# Editing a minibinder against a TIGR00725 family protein

A tryptophan on a strand, with a broad ring suited to packing and a nitrogen able to donate a hydrogen bond, was the most distinctive residue of this site on a TIGR00725 family protein. The site also held nonpolar side chains and several arginines. The binder was a 64-residue design with two helices.

Target sequence: MPYVAVVGGSSCSERQAALAREVGRLLAERAALILCGGLEGVMEHVSRGASDAGGTVIGLLPGADRRSGNPYLTWAVATGMGEMRNALLARAADSLIAIGGGYGTLSEVALALRLGRTVAALDTWRFAPPGETAGRAGSAAEGWGGRGRLVPCETALEAVEVAVRAARERWGA

Starting design: MKKRLIYKDEMTKEERETLEKLEEEAIKAAKKNPDNDKAIRAGFAPFIEYIIKIINKQLEEAEQ

Computed backbone of the complex, before any changes:
Amino acid sequence: MPYVAVVGGSSCSERQAALAREVGRLLAERAALILCGGLEGVMEHVSRGASDAGGTVIGLLPGADRRSGNPYLTWAVATGMGEMRNALLARAADSLIAIGGGYGTLSEVALALRLGRTVAALDTWRFAPPGETAGRAGSAAEGWGGRGRLVPCETALEAVEVAVRAARERWGA
Amino acid sequence: MKKRLIYKDEMTKEERETLEKLEEEAIKAAKKNPDNDKAIRAGFAPFIEYIIKIINKQLEEAEQ
């Protein structure tokens, strides 16, 4: 069973909300476990899309009160870890989908890449290691001490296919 | 096929207690092994499997 984390802003545009709901639906249809931070915005819209499609969504909350989770979670885990919960999310997941977001999302993406995860990027940060030059052995990510891939995607379907394939390769390969 | 946990008030007391225990073990494993991805996911696996078991049971009961 692939574990796919969905990260994104606690506030989001209408386009990002629609992308998140469709990502949630598509992940549920593929029997992926969805991990998220369990709060508002992208986290809530992906939870809603998955719940409406009969999917399983686990929220890893930063606080100690599981009542702070959005109403569409299958289960809210009150980790009590504060911001350290972002690291747990990245490590527990097999792959990630990032939708919009600010610096909190950027930090989760960077950590996931550092840990060797594939991140499907929808309407969000796009970057490469600074100062990358031709002739360096291995990938740009290995030059930064990691082997992750940031994969720009244009549609929810593309992002889900990238993330699910990467997650299954991590388990089944 | 649609699967979800229907609601906490539809779980038996034994199911809730088991799920909360497995959740606690998952978090304990993560805190004990913060840099070990395999250990973290091995800690989560029983918790996730139990959630799926409850969802499947509730779906079967709803079809009767």

All structures and changes in binding here came from computation, not measurement. Each mutant was made from the working design, the best so far, which at first was the starting design.

## 1. K2V and R41Y

The binder's K2, in the N-terminal loop, had no steady contact. Its R41, on helix 2, packed against target Y3 and W171 and formed a salt bridge with D94, close to the like charge of R170. Against the working design, predicted binding with K2V and R41Y was far weaker. No reliable pose emerged, perhaps because tyrosine could not replace the charge pairing with D94.

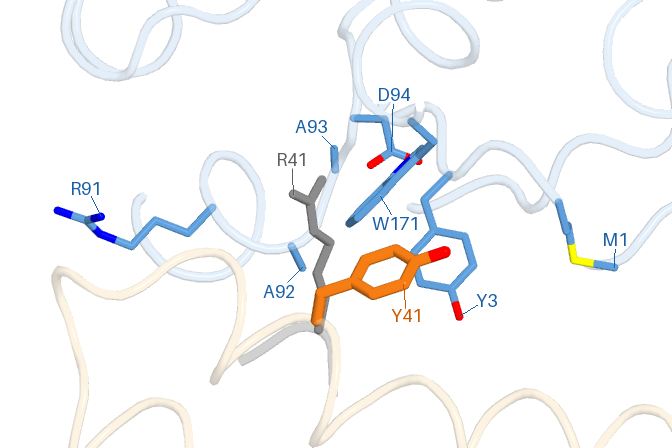
R41Y, with the old side chain gray and the new one orange, beside target Y3, D94 and W171 in blue. Dashes in these pictures mark polar contacts in a single prediction; the text goes by what most predictions agree on, which may be fewer bonds.

## 2. R4H and E23Y

The binder's loop residue R4 rested on target G54. Its E23, on helix 1, paired with target R66, hydrogen-bonded to W75 and lay against W75 and V77. Applied to the working design, R4H and E23Y strongly disfavored predicted binding. The mutant could not be placed with confidence. Losing the acid beside R66 was a plausible cause, though the edits were not separated.

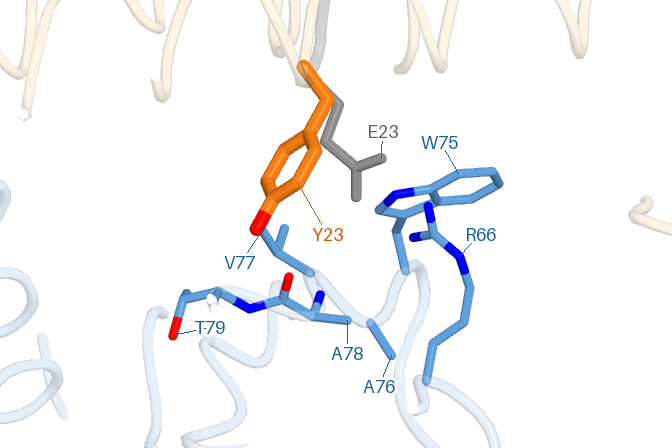
E23Y, overlaid on the earlier design's pose, with target R66, W75 and V77.

## 3. K8V and N36H

The binder's loop residue K8 lay against target W75, while its N36, between the helices, only grazed target R91. Introducing K8V and N36H brought a decline in predicted binding. H36 remained marginal, and V8 scarcely reached W75, suggesting that valine was too short to cover the ring as lysine had.

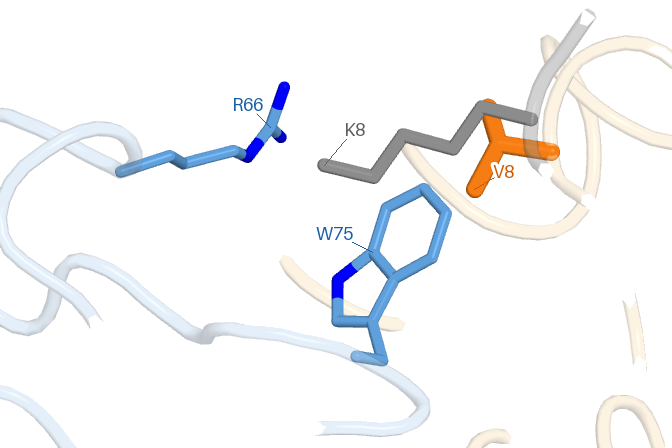
K8V beside target R66 and W75.

## 4. E23L and I51T

The binder's E23 engaged target R66, W75 and V77, and its I51, on helix 2, brushed target T56, I58, T74 and W75. Given E23L and I51T, modelled binding dropped sharply, and no dependable pose was found. Leucine could make none of glutamate's polar bonds, and threonine made position 51 smaller and more polar, so either edit could have contributed.

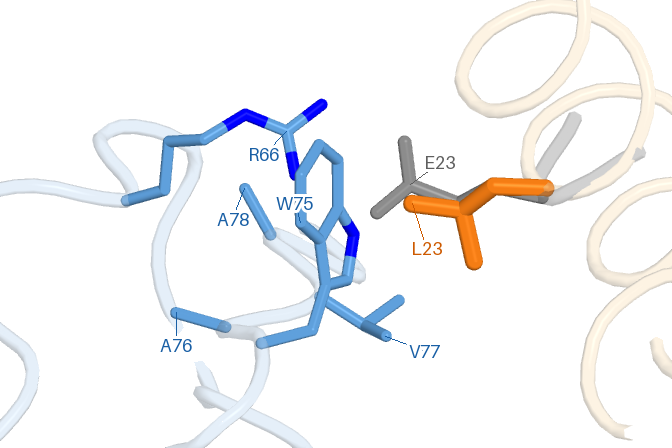
E23L, overlaid on the earlier design's pose, with target R66, W75 and V77.

## 5. D37F and R41D

On helix 2, the binder's D37 formed salt bridges with target R91, R117 and R170, and its R41 paired with target D94. In the D37F and R41D mutant, the predicted hold on the target was much weaker. The pose was uncertain. Charge matching probably suffered, since one edit removed an acid from among arginines and the other put an acid near D94.

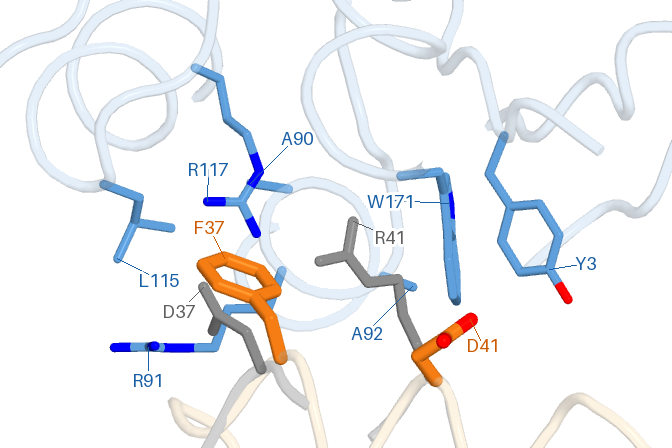
R41D and D37F, overlaid on the earlier design's pose, with target Y3, R91, R117 and W171.

## 6. E10S and D37E

The binder's loop residue E10 had no lasting contact, whereas its D37 leaned on target R91 within the arginine cluster. For the E10S and D37E mutant, predicted affinity fell relative to the working design. S10 stayed out of contact, and E37 paired with target R117 and R170 but no longer R91. The charge was unchanged, so glutamate's extra length may have fitted the cluster less well.

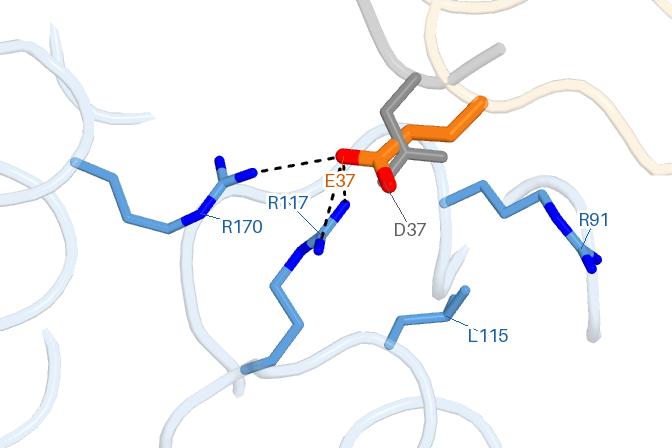
D37E among target R91, R117 and R170.

## 7. K2N and D35G

The binder's K2 had no regular partner, and its D35, between the helices, formed a salt bridge with target R91. Compared with the working design, K2N with D35G was predicted to bind more weakly. N2 found no partner, and G35 only skimmed R91. The lost bridge may have mattered here, with no new contact to offset it.

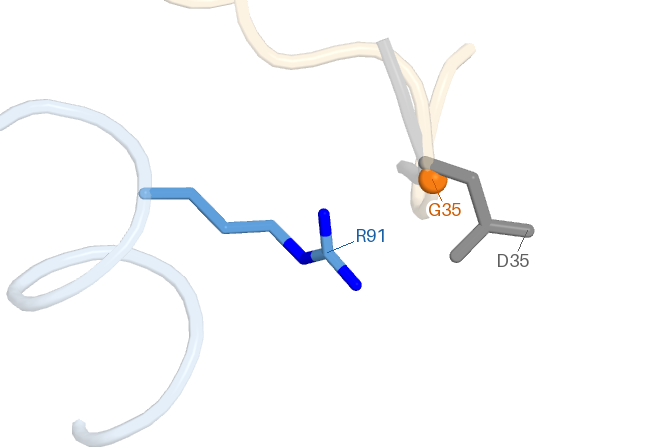
D35G beside target R91.

## 8. D37E and A45V

The binder's D37 sat among the target arginines, and its A45, also on helix 2, lightly touched target Y3. Applied together, D37E and A45V disfavored modelled binding. V45 still only brushed Y3. E37 packed against target R91 but formed salt bridges only with R117 and R170, and binder K31 gained a hydrogen bond to the backbone of target T79. The longer acid was again the likelier cause.

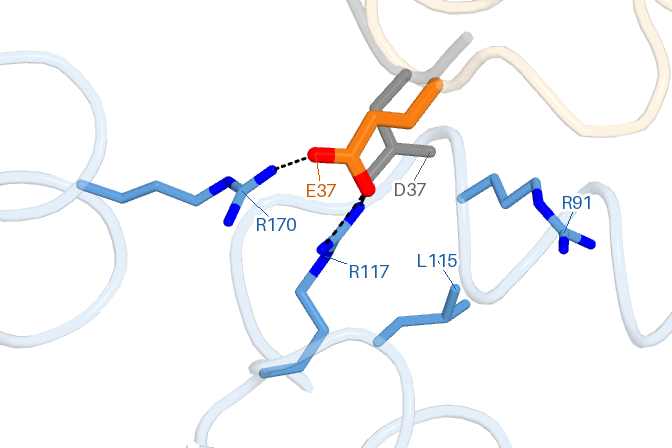
D37E with target R91, L115, R117 and R170.

## 9. D37F and F44Q

The binder's D37 paired with the target arginines, while its F44, further along helix 2, packed against target L60 and L88. Introducing D37F and F44Q produced a steep decline in predicted binding. No trustworthy pose remained. An oily ring among charges and a polar amide among leucines both looked like mismatches, and their effects could not be separated.

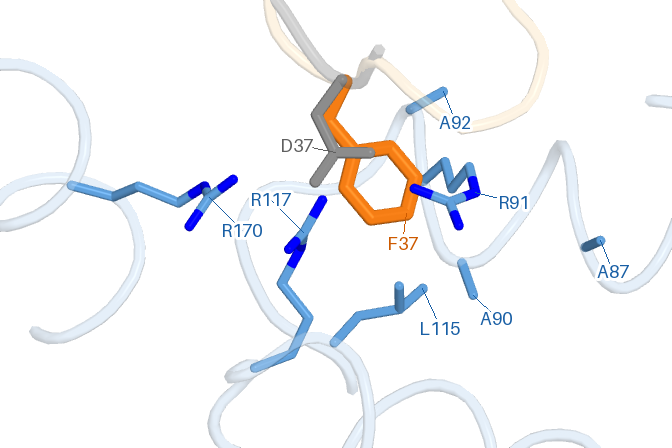
D37F, overlaid on the earlier design's pose, with target R91, R117 and R170.

## 10. R4H and E63L

The binder's R4 touched target G54, and its E63, at the end of helix 2, had no steady contact. Given R4H and E63L, computed binding stayed about level, and the edits were not kept. H4 still lay on G54, L63 stayed clear, and binder I40 gained packing against target L88. This tolerance of histidine pointed to E23Y as the main problem in mutant 2.

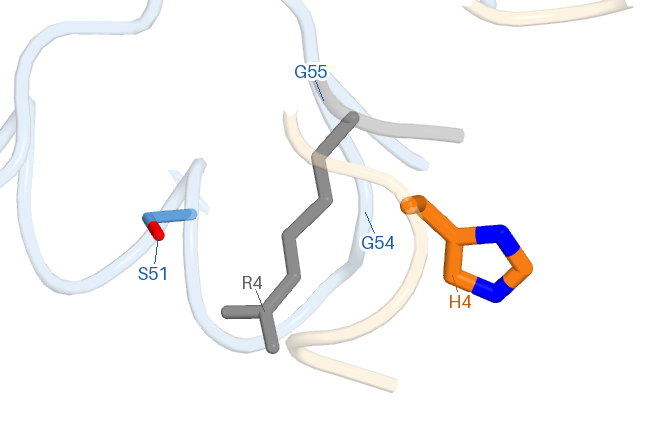
R4H beside target S51, G54 and G55.

## 11. N36Y and D37E

The binder's N36 grazed target R91, next to the salt bridges of its own D37. In the N36Y and D37E mutant, the hold on the target was predicted to be far weaker. The binder could not be positioned reliably. The loss exceeded those of earlier D37E mutants, so a bulky neighboring tyrosine may have added to the cost.

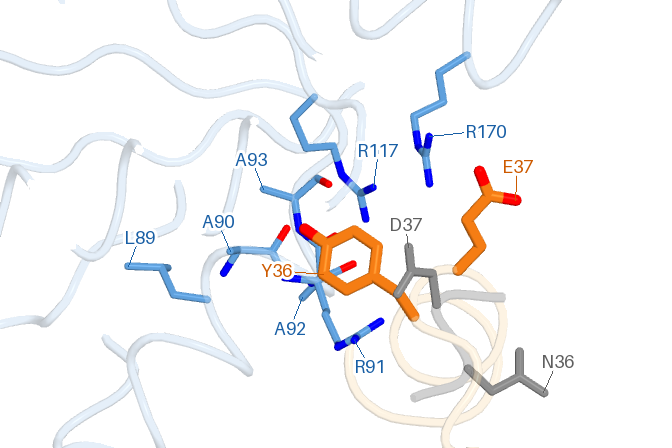
D37E and N36Y, overlaid on the earlier design's pose, with target R91, R117 and R170.

## 12. R41Q and I55L

The binder's R41 contacted target Y3, D94 and W171, while its I55, on helix 2, barely reached target T56 and T74. For the R41Q and I55L mutant, expected affinity fell far below that of the working design, with no convincing pose. Like tyrosine and aspartate before it, glutamine lacked a positive charge for D94, a possible common cause.

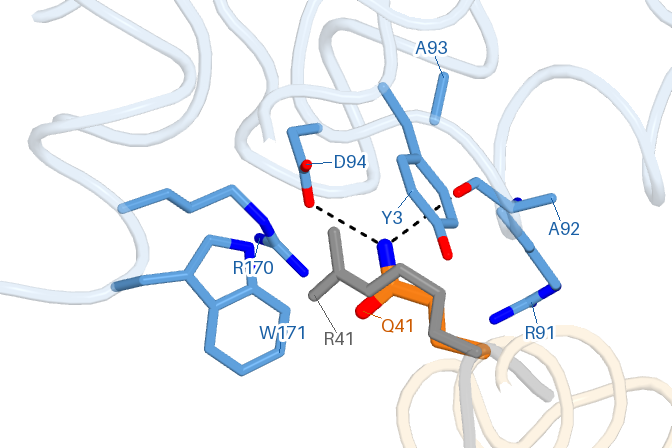
R41Q with target Y3, D94, R170 and W171.

## 13. K31R and I48L

The binder's K31, on helix 1, rested on target M81, and its I48, on helix 2, packed against target Y3, L33 and I58. Set against the working design, K31R with I48L gave weaker predicted binding. Both positions kept their partners, and R31 added a hydrogen bond to the backbone of target T79. Binder R4 lost its packing on target G54, and binder R41 was no longer close to target R170. These contacts did not clearly explain the result.

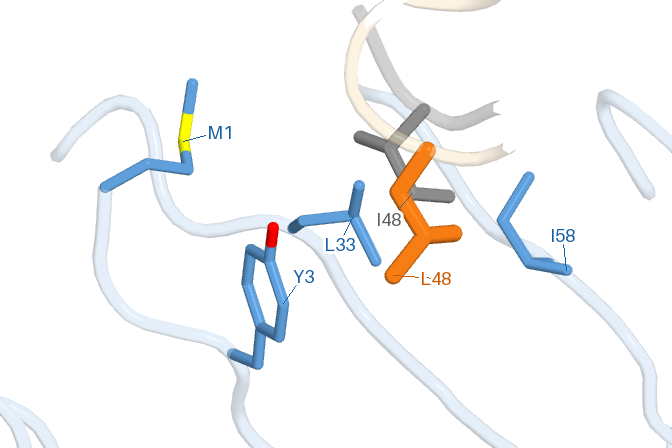
I48L against target Y3, L33 and I58.

## 14. E20M and I48V

The binder's E20, on helix 1, lay against target W75, and its I48 occupied the patch of target Y3, L33 and I58. Applied to the working design, E20M and I48V favored predicted binding, and both were carried forward.

M20 packed on W75, and V48 kept Y3 and L33 but left I58. Binder F47 now reached target I58 and binder F44 reached target A92, although binder R4 lost its packing on target G54. Methionine may have suited the ring better than an acid, or the smaller valine may have let helix 2 settle. Neither edit was tested alone.

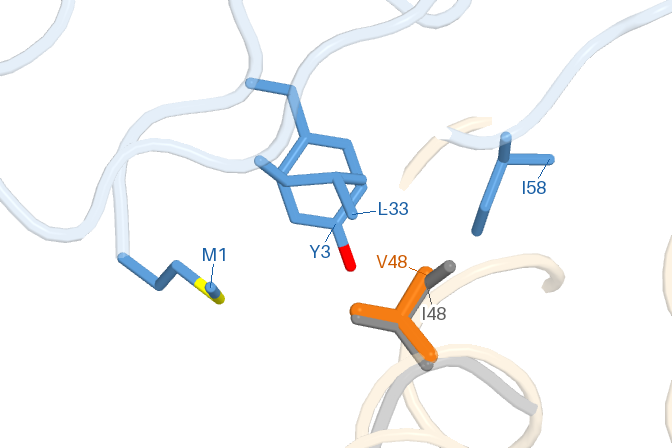
I48V against target Y3, L33 and I58.

## 15. M20L and D37E

In the new working design, binder M20 lay on target W75, and binder D37 paired with target R91 and R117. Introducing M20L and D37E led to a decline in computed binding. L20 still touched W75, E37 paired with target R117 and R170, and binder F44 lost its packing on target A92. Every mutant containing D37E had fared worse, which suggested that the shorter acid fitted better.

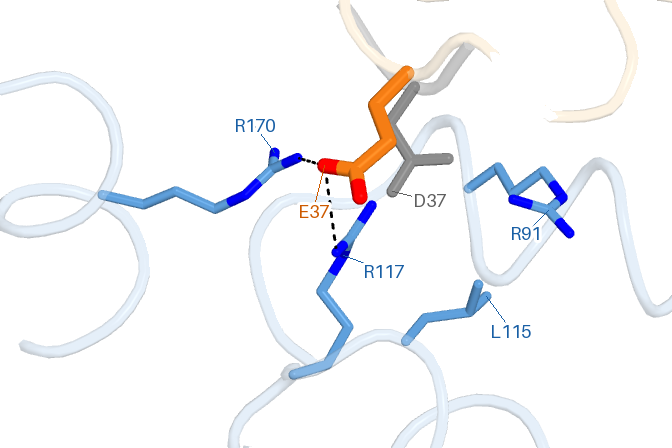
D37E beside target R91, R117 and R170.

## 16. L5V and D35G

The binder's L5, in the N-terminal loop, only brushed target P71, Y72 and L73, and its D35 formed a salt bridge with target R91. Given L5V and D35G, predicted binding rose greatly, and this mutant became the working design.

V5 packed against Y72. Binder R4 regained target G54, hydrogen-bonded to that residue's backbone and used its own backbone to bond with target S51. G35 had no steady contact, and binder P34 and D37 lost their bonds to R91. Because D35G had accompanied a loss in mutant 7, better seating of the N-terminal loop was a plausible explanation, although the backgrounds differed and L5V was never isolated.

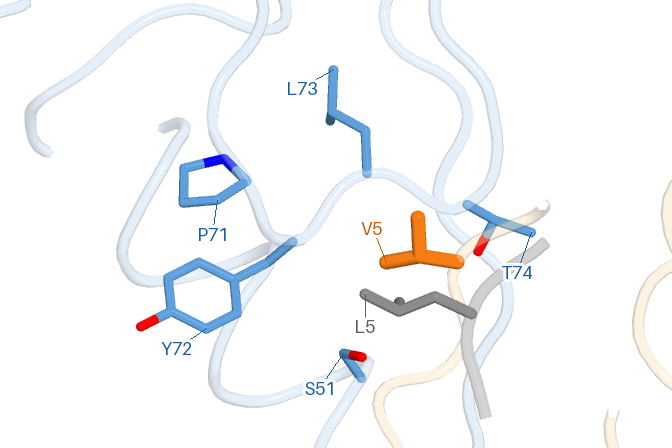
L5V beside target P71, Y72, L73 and T74.

## What the target wanted from a binder

The best design overall was mutant 16, which carried L5V, E20M, D35G and I48V. It was predicted to bind far better than the starting design, with a confidently modelled interface.

Final design: MKKRVIYKDEMTKEERETLMKLEEEAIKAAKKNPGNDKAIRAGFAPFVEYIIKIINKQLEEAEQ

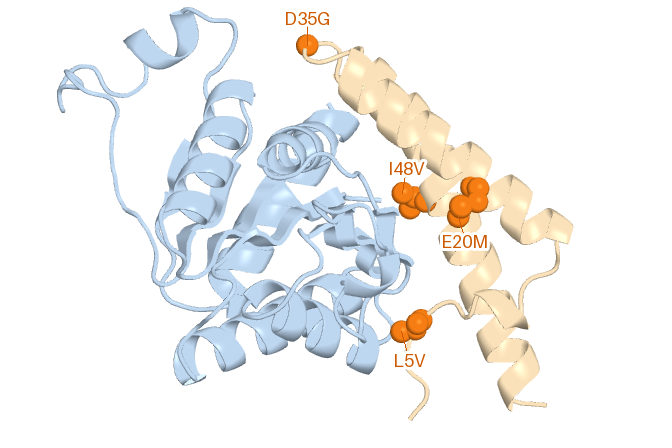
The whole final complex, with the target pale blue, the binder pale orange and the side chains that differ from the start as orange spheres.

The predictions favored matched charges at three binder positions: glutamate at 23 for target R66 and W75, aspartate at 37 for the arginine cluster (R117 and R170 in the final complex), and arginine at 41 for target D94, Y3 and W171.

They also favored broad nonpolar packing. Binder K8, L19, M20, F47 and I51 surrounded target W75, binder F44 lay on target A92, and a compact valine at 48 met target Y3 and L33. In the best design the N-terminal loop lay along the target too, with binder V5 on target Y72 and binder R4 and I6 making backbone hydrogen bonds to target T74.

The predictions argued against removing the charges at binder positions 23, 37 or 41, or even lengthening the acid at 37. Valine at 8, glutamine at 44 and leucine at 48 also appeared unfavorable, though each was seen only once and alongside another edit.